# Fitting a helical minibinder to a MoaD/ThiS family protein

The site on this bacterial MoaD/ThiS family protein mixes exposed hydrophobic side chains with acids, arginines and loop backbone. An 82-residue minibinder has to cover the greasy parts while accommodating charges of both signs close by. Every structure and outcome here comes from computation, and none is measured.

Target sequence: MAIVHFSSELAQHTGGEQRVEIEALRVVDLVEALCERFPALRGHIDRMAVAIDDEVHGDPEFQRLADDSEIHFVPRLRGG

Starting binder: PSLKDFFSQEVFDLIKEKFGISESELDELGEKMFERIPVSQFRELQEETDPREIARLLTRSIKWRFPRELERILRRERRLHQ

This is the structural model for those sequences.
């Protein structure tokens, strides 16, 4: 099970949930499961980077997730 | 690089069927995928032997990262079939 943490901003699209556990093998599987459960997320996480266990990866689409991986969606730091 | 450089025609046929799009439209999406996603991520998928698994993962990436581009293509296809 991967553990997903949502910022207060993203939690507006999860009904207020800031921590969920999702069964997924790879990052794209995790995202698909999240968007099935919380359809409003789909338009808000498409451009975000992904942090896995405190390491920001950008676009780690097909990377496998370990059990208890900690996942955050973070904004890309572009411009000012 | 293009998706054709990395994956079999069976993978492409599965994705085209999944979305109901043409080969050229899938090439369009593939170009955008390679502009954004590191090549190393696609090389990781080449370790998969099952084209259905590869197609499944690629479609999930497209739906996540390029939902508006996919929507535009699907809207175009509906006009052509009406």
């Amino acid at each position: 099970m991967a553990i997903v943490h949502f910022s207060s901003e993203l939690a507006q699209h999860t009904g207020g949930e800031q921590r969920v556990e999702i069964e997924a093998l790879r990052v794209v599987d995790l995202v698909e499961a999240l968007c099935e459960r919380f359809p409003a997320l789909r338009g808000h996480i498409d451009r975000m980077a992904v942090a896995i266990d405190d390491e920001v990866h950008g676009d780690p689409e097909f990377q496998r997730l370990a059990d208890d991986s900690e996942i955050h969606f973070v904004p890309r730091l572009r411009g000012g | 690089p293009s998706l054709k450089d990395f994956f079999s025609q069976e993978v492409f046929d599965l994705i085209k069927e999944k979305f109901g799009i043409s080969e050229s439209e899938l090439d369009e999406l593939g170009e955008k995928m390679f502009e954004r996603i590191p090549v190393s991520q696609f090389r990781e998928l080449q370790e998969e032997t099952d084209p259905r698994e590869i197609a499944r993962l690629l479609t999930r990436s497209i739906k996540w990262r390029f939902p508006r581009e996919l929507e535009r293509i699907l809207r175009r296809e509906r006009r052509l079939h009406q």

Each round applies its swaps to the running best, and all swapped residues belong to the binder.

## Round 1: Arg36Met and Arg65Leu

With Arg36Met and Arg65Leu, the design ranks far worse and has no reliable pose. In the starting complex, both arginines pair with target Asp59 and hydrogen-bond to the backbone of Asp46. Arg65 also reaches target Glu61 and the backbone of Met48 and Gly58. Hydrophobic replacements cannot supply these bonds, which probably explains the loss.

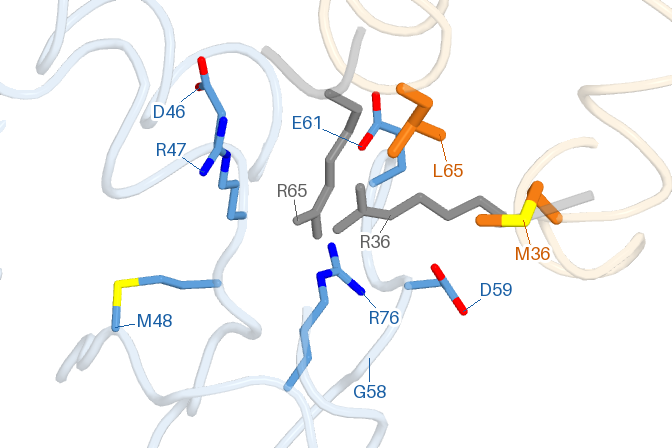
Arg36Met and Arg65Leu near target Asp46, Asp59 and Glu61, with old side chains gray, new ones orange and target residues blue. These views use one predicted model apiece and draw its polar contacts as dashes; only those that persist from model to model count as bonds in the text.

## Round 2: Leu57Arg and Pro67Val

Leu57Arg and Pro67Val make predicted binding much weaker, and the placement becomes uncertain. Leu57, in helix 4, lies against target Arg26, Val28 and Phe62, so an arginine here may be repelled by Arg26. Pro67, in helix 5, rests on target Asp46, and its loss could also contribute.

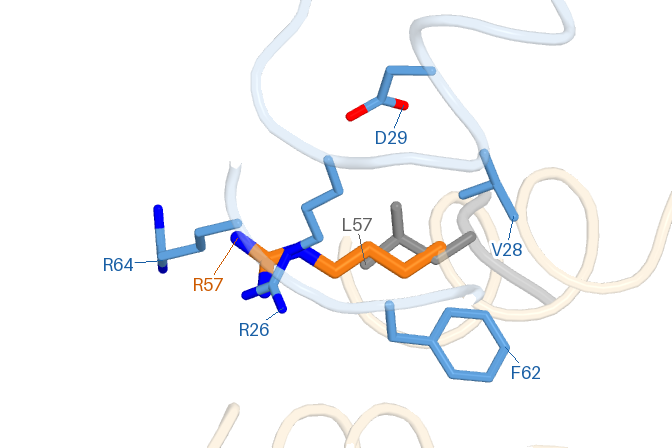
Leu57Arg, overlaid on the earlier pose, beside target Arg26, Val28 and Phe62.

## Round 3: Phe42Leu, Arg56Ser and Trp64Asp

Combining Phe42Leu, Arg56Ser and Trp64Asp ranks far worse, with no dependable docking. Trp64 covers target Val27, Val28, Val31, Ile45 and Val50 and hydrogen-bonds to the Ile45 backbone. A small acid in that hydrophobic patch is the likeliest culprit, although Phe42's packing on target Phe62 and Arg56's salt bridge to target Asp29 are also at stake.

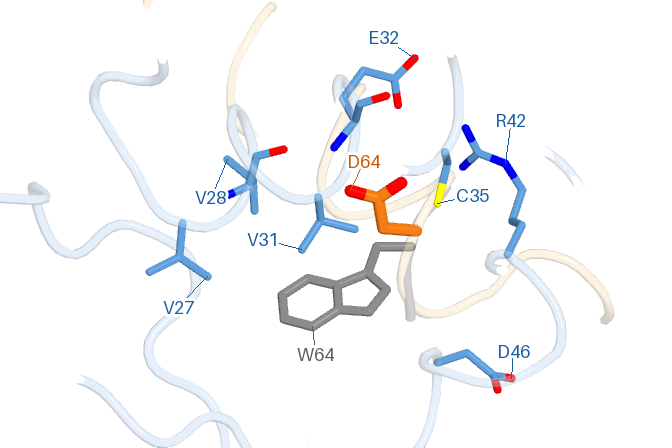
Trp64Asp, overlaid on the earlier pose, near target Val27, Val28 and Val31.

## Round 4: Leu57Asp

Leu57Asp ranks better and becomes the running best. The aspartate still touches target Val28 and Phe62, and it turns the leucine's simple contact with Arg26 into a salt bridge. That pairing seems to outweigh having target Asp29 nearby and the loss of binder Trp64's contact with target Asp46.

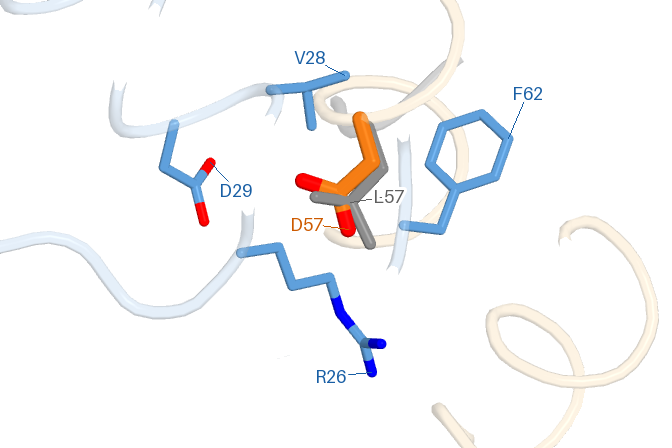
Leu57Asp among target Arg26, Val28, Asp29 and Phe62.

## Round 5: Thr49Glu, Arg60Lys and Glu69Thr

Predicted binding is far weaker with Thr49Glu, Arg60Lys and Glu69Thr, and no trustworthy pose emerges. Of the original residues, only Arg60 steadily touches the target, lying on Val28 and Glu32 and pairing with Asp29. Lysine keeps that charge, so the contacts offer little explanation.

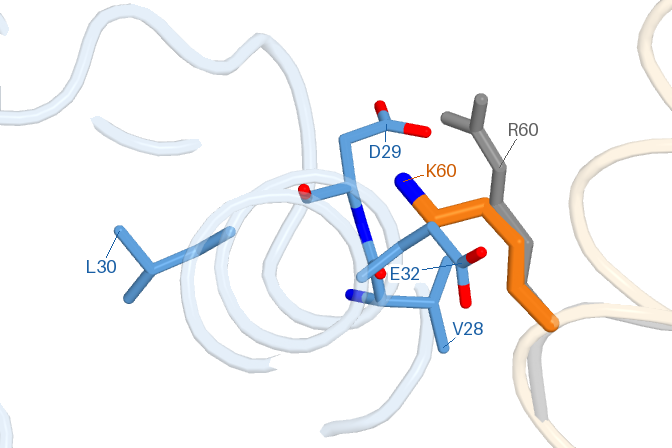
Arg60Lys, overlaid on the earlier pose, near target Val28, Asp29 and Glu32.

## Round 6: Gln41Arg, Phe42Tyr and Pro67Ser

The variant carrying Gln41Arg, Phe42Tyr and Pro67Ser ranks far worse and cannot be placed with confidence. Gln41, in helix 3, hydrogen-bonds to the backbone of target Glu61, Phe62 and Gln63, a fit that the longer arginine may not reproduce. The other swaps add hydroxyls where Phe42 meets target Phe62 and Pro67 meets target Asp46, so blame cannot be assigned.

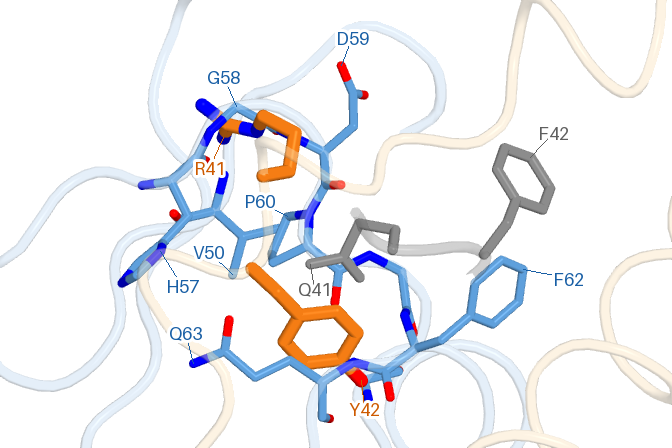
Gln41Arg and Phe42Tyr, overlaid on the earlier pose, by target Pro60, Glu61, Phe62 and Gln63.

## Round 7: Thr49Glu

Thr49Glu alone ranks far worse, leaving the pose unresolved. Thr49 sits in a binder loop with no steady target contact, so no lost interaction accounts for this. The same swap could be enough to explain round 5.

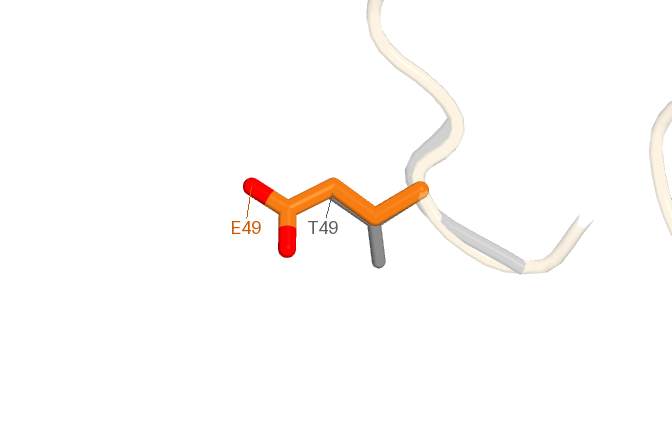
Thr49Glu, overlaid on the earlier pose, with no target residue close enough to draw.

## Round 8: Phe19Leu, Val39Glu and Asp57Leu

Together, Phe19Leu, Val39Glu and Asp57Leu give much weaker predicted binding. Leucine at 57 gives up the salt bridge to target Arg26, consistent with round 4. Binder Ser61 and Trp64 gain hydrogen bonds, but Lys63 loses its links to target Glu32 and Arg42, and Arg36 its bond to the target's Asp46 backbone. Positions 19 and 39 make no steady target contact, though they may act indirectly.

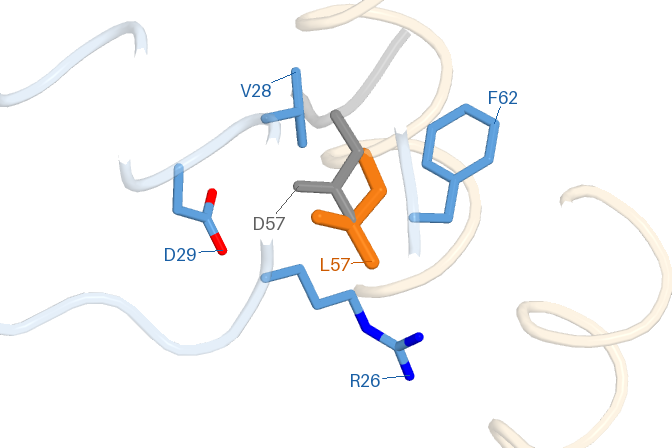
Asp57Leu beside target Arg26, Val28, Asp29 and Phe62.

## Round 9: Glu44Arg, Lys63Thr and Arg65Trp

Glu44Arg, Lys63Thr and Arg65Trp leave the design ranking far worse, without a credible pose. Each removes a charge pairing: Glu44 with target Arg26, Lys63 with target Glu32, and Arg65 with target Asp59 and Glu61. A bulky tryptophan is also unlikely to reproduce Arg65's backbone hydrogen bonds.

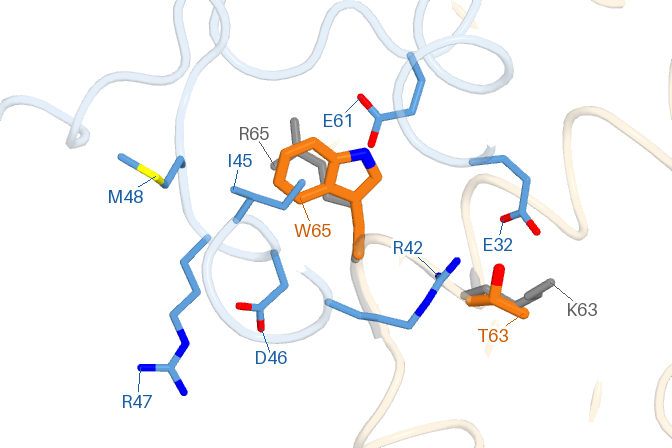
Arg65Trp and Lys63Thr, overlaid on the earlier pose, near target Glu32, Arg42, Asp46 and Glu61.

## Round 10: Thr49Glu, Arg60Lys and Ser61Ala

Predicted binding is stronger with Thr49Glu, Arg60Lys and Ser61Ala, and all three carry forward. Lys60 keeps the arginine's contacts, Glu49 stays off the interface, and Ala61 sits against target Phe62 as the serine did. Alanine favors helices and suits an aromatic neighbor, which may help. It is also the only swap absent from round 5, but it is never tested alone. The contacts do not explain why Glu49 is now tolerated.

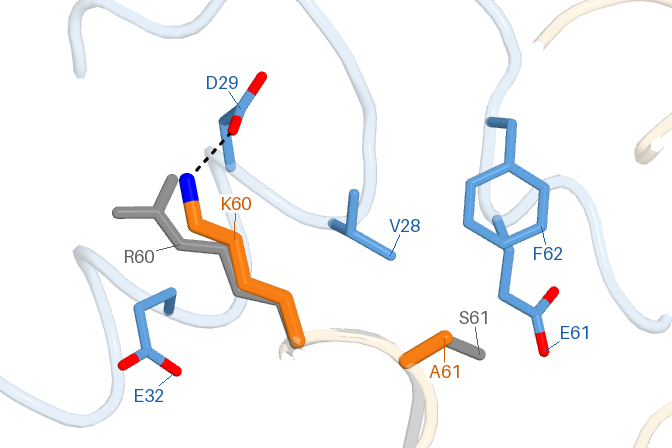
Arg60Lys and Ser61Ala near target Val28, Asp29, Glu32 and Phe62.

## Round 11: Met33Leu, Ala61Asn and Arg68Leu

Adding Met33Leu, Ala61Asn and Arg68Leu ranks far worse, and the docking turns unreliable. Asparagine may be too large and polar for Ala61's place against target Phe62. However, Arg68 also forfeits its salt bridge to target Asp46. Met33 only grazes the Phe62 side chain.

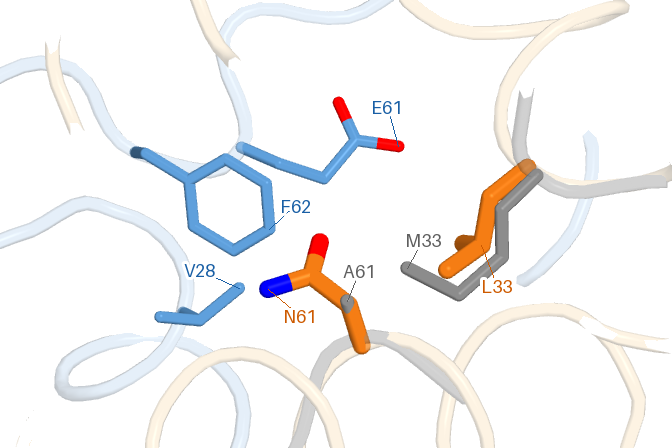
Ala61Asn and Met33Leu, overlaid on the earlier pose, near target Val28, Glu61 and Phe62.

## Round 12: Glu47Leu and Arg65Ser

Glu47Leu with Arg65Ser yields far weaker predicted binding and no convincing pose. Leucine cannot keep Glu47's salt bridge to target Arg64. Serine is short and neutral, so it probably misses the target acids and backbone that binder Arg65 reaches.

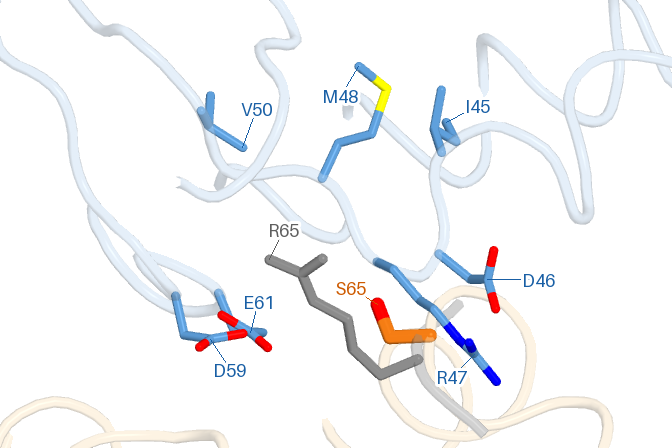
Arg65Ser, overlaid on the earlier pose, near target Asp46, Met48, Asp59 and Glu61.

## Round 13: Glu48Arg

Glu48Arg ranks worse. From its loop, Glu48 pairs with target Arg26 and Arg64, whereas the new arginine presses a positive charge against Arg26. Binder Asp57 also loses its bridge to Arg26, suggesting that the reversal unsettles neighboring contacts.

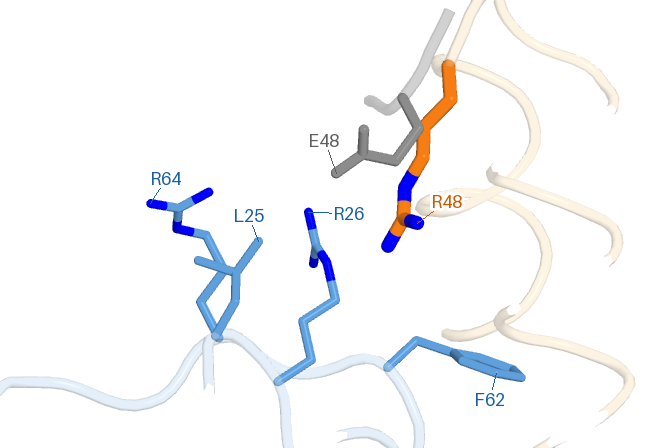
Glu48Arg near target Arg26, Phe62 and Arg64.

## Round 14: Val39Ser and Glu44Leu

Val39Ser and Glu44Leu strengthen predicted binding, giving a new running best. Leu44, in helix 3, drops the glutamate's salt bridge to target Arg26 but stays against Phe62. A nonpolar side chain plausibly suits that ring better, and binder Glu48 and Asp57 still serve Arg26. Position 39 has no steady target contact before or after, but its share of the gain is unknown.

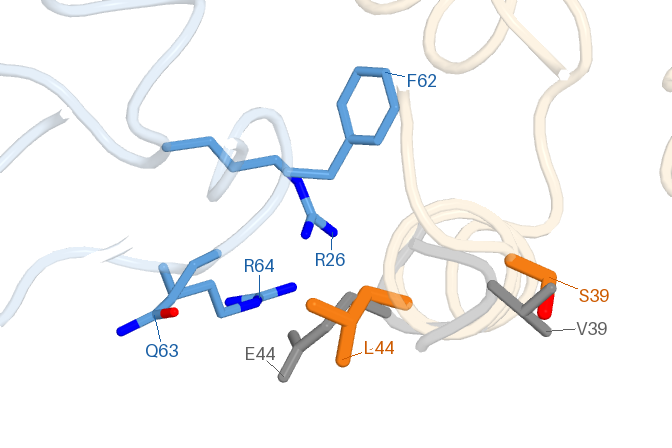
Glu44Leu and Val39Ser, with target Arg26, Phe62, Gln63 and Arg64.

## Round 15: Glu48Arg, Asp57Glu and Arg65Lys

The set Glu48Arg, Asp57Glu and Arg65Lys ranks worse. Neither Arg48 nor Glu57 pairs with target Arg26, even though position 57 remains acidic. Lys65 keeps the salt bridges to target Asp59 and Glu61 but loses the backbone hydrogen bonds. Charge alone appears insufficient, though the effects cannot be separated.

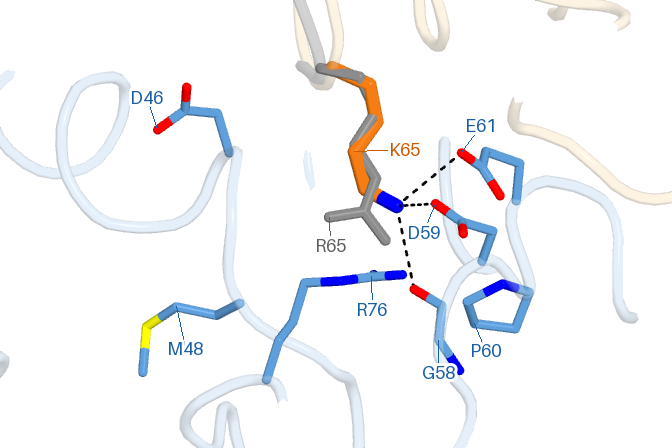
Arg65Lys near target Asp46, Met48, Gly58, Asp59 and Glu61.

## Round 16: Lys63Arg

Lys63Arg leaves predicted binding about the same, and Lys63 stays. Both residues pair with target Glu32 and make a backbone hydrogen bond with Arg42. Only some packing against Arg42 is lost, so either base seems adequate.

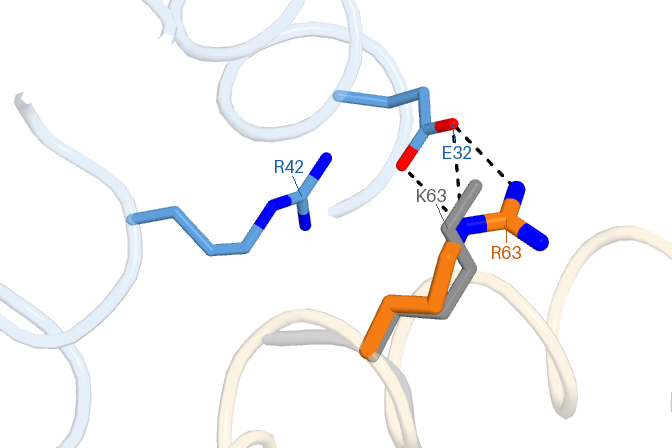
Lys63Arg between target Glu32 and Arg42.

## What this target wants from a binder

The overall best comes from round 14 and carries Val39Ser, Glu44Leu, Thr49Glu, Leu57Asp, Arg60Lys and Ser61Ala. It ranks far better than the start, with a confidently predicted interface.

Final binder: PSLKDFFSQEVFDLIKEKFGISESELDELGEKMFERIPSSQFRLLQEEEDPREIARDLTKAIKWRFPRELERILRRERRLHQ

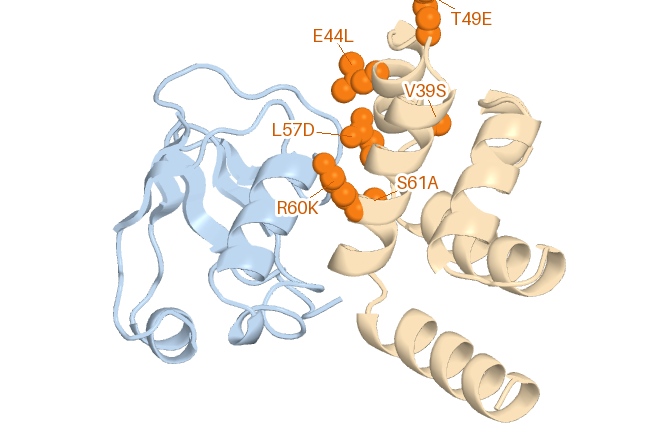
The final complex, with the target pale blue, the binder pale orange and side chains that differ from the start as orange spheres.

The predictions favor a hydrophobic center. Binder Trp64 covers the target's valine-rich patch, while Phe42, Leu44, Leu45, Leu58 and a small Ala61 surround target Phe62.

Around that center, they favor matched charges. Binder Glu48 and Asp57 answer target Arg26, and lysine or arginine at 60 and 63 meets target Asp29 and Glu32. Binder Arg36 and Arg65 combine salt bridges with hydrogen bonds to the target backbone, which Gln41 also grips. Every variant replacing Arg65 ranks worse, though each carries other swaps too.

The predictions argue against positive charge facing target Arg26 and, less directly, against an acid at binder position 64 or a larger polar residue at 61. Even swaps away from the interface need checking in context, as Thr49Glu shows.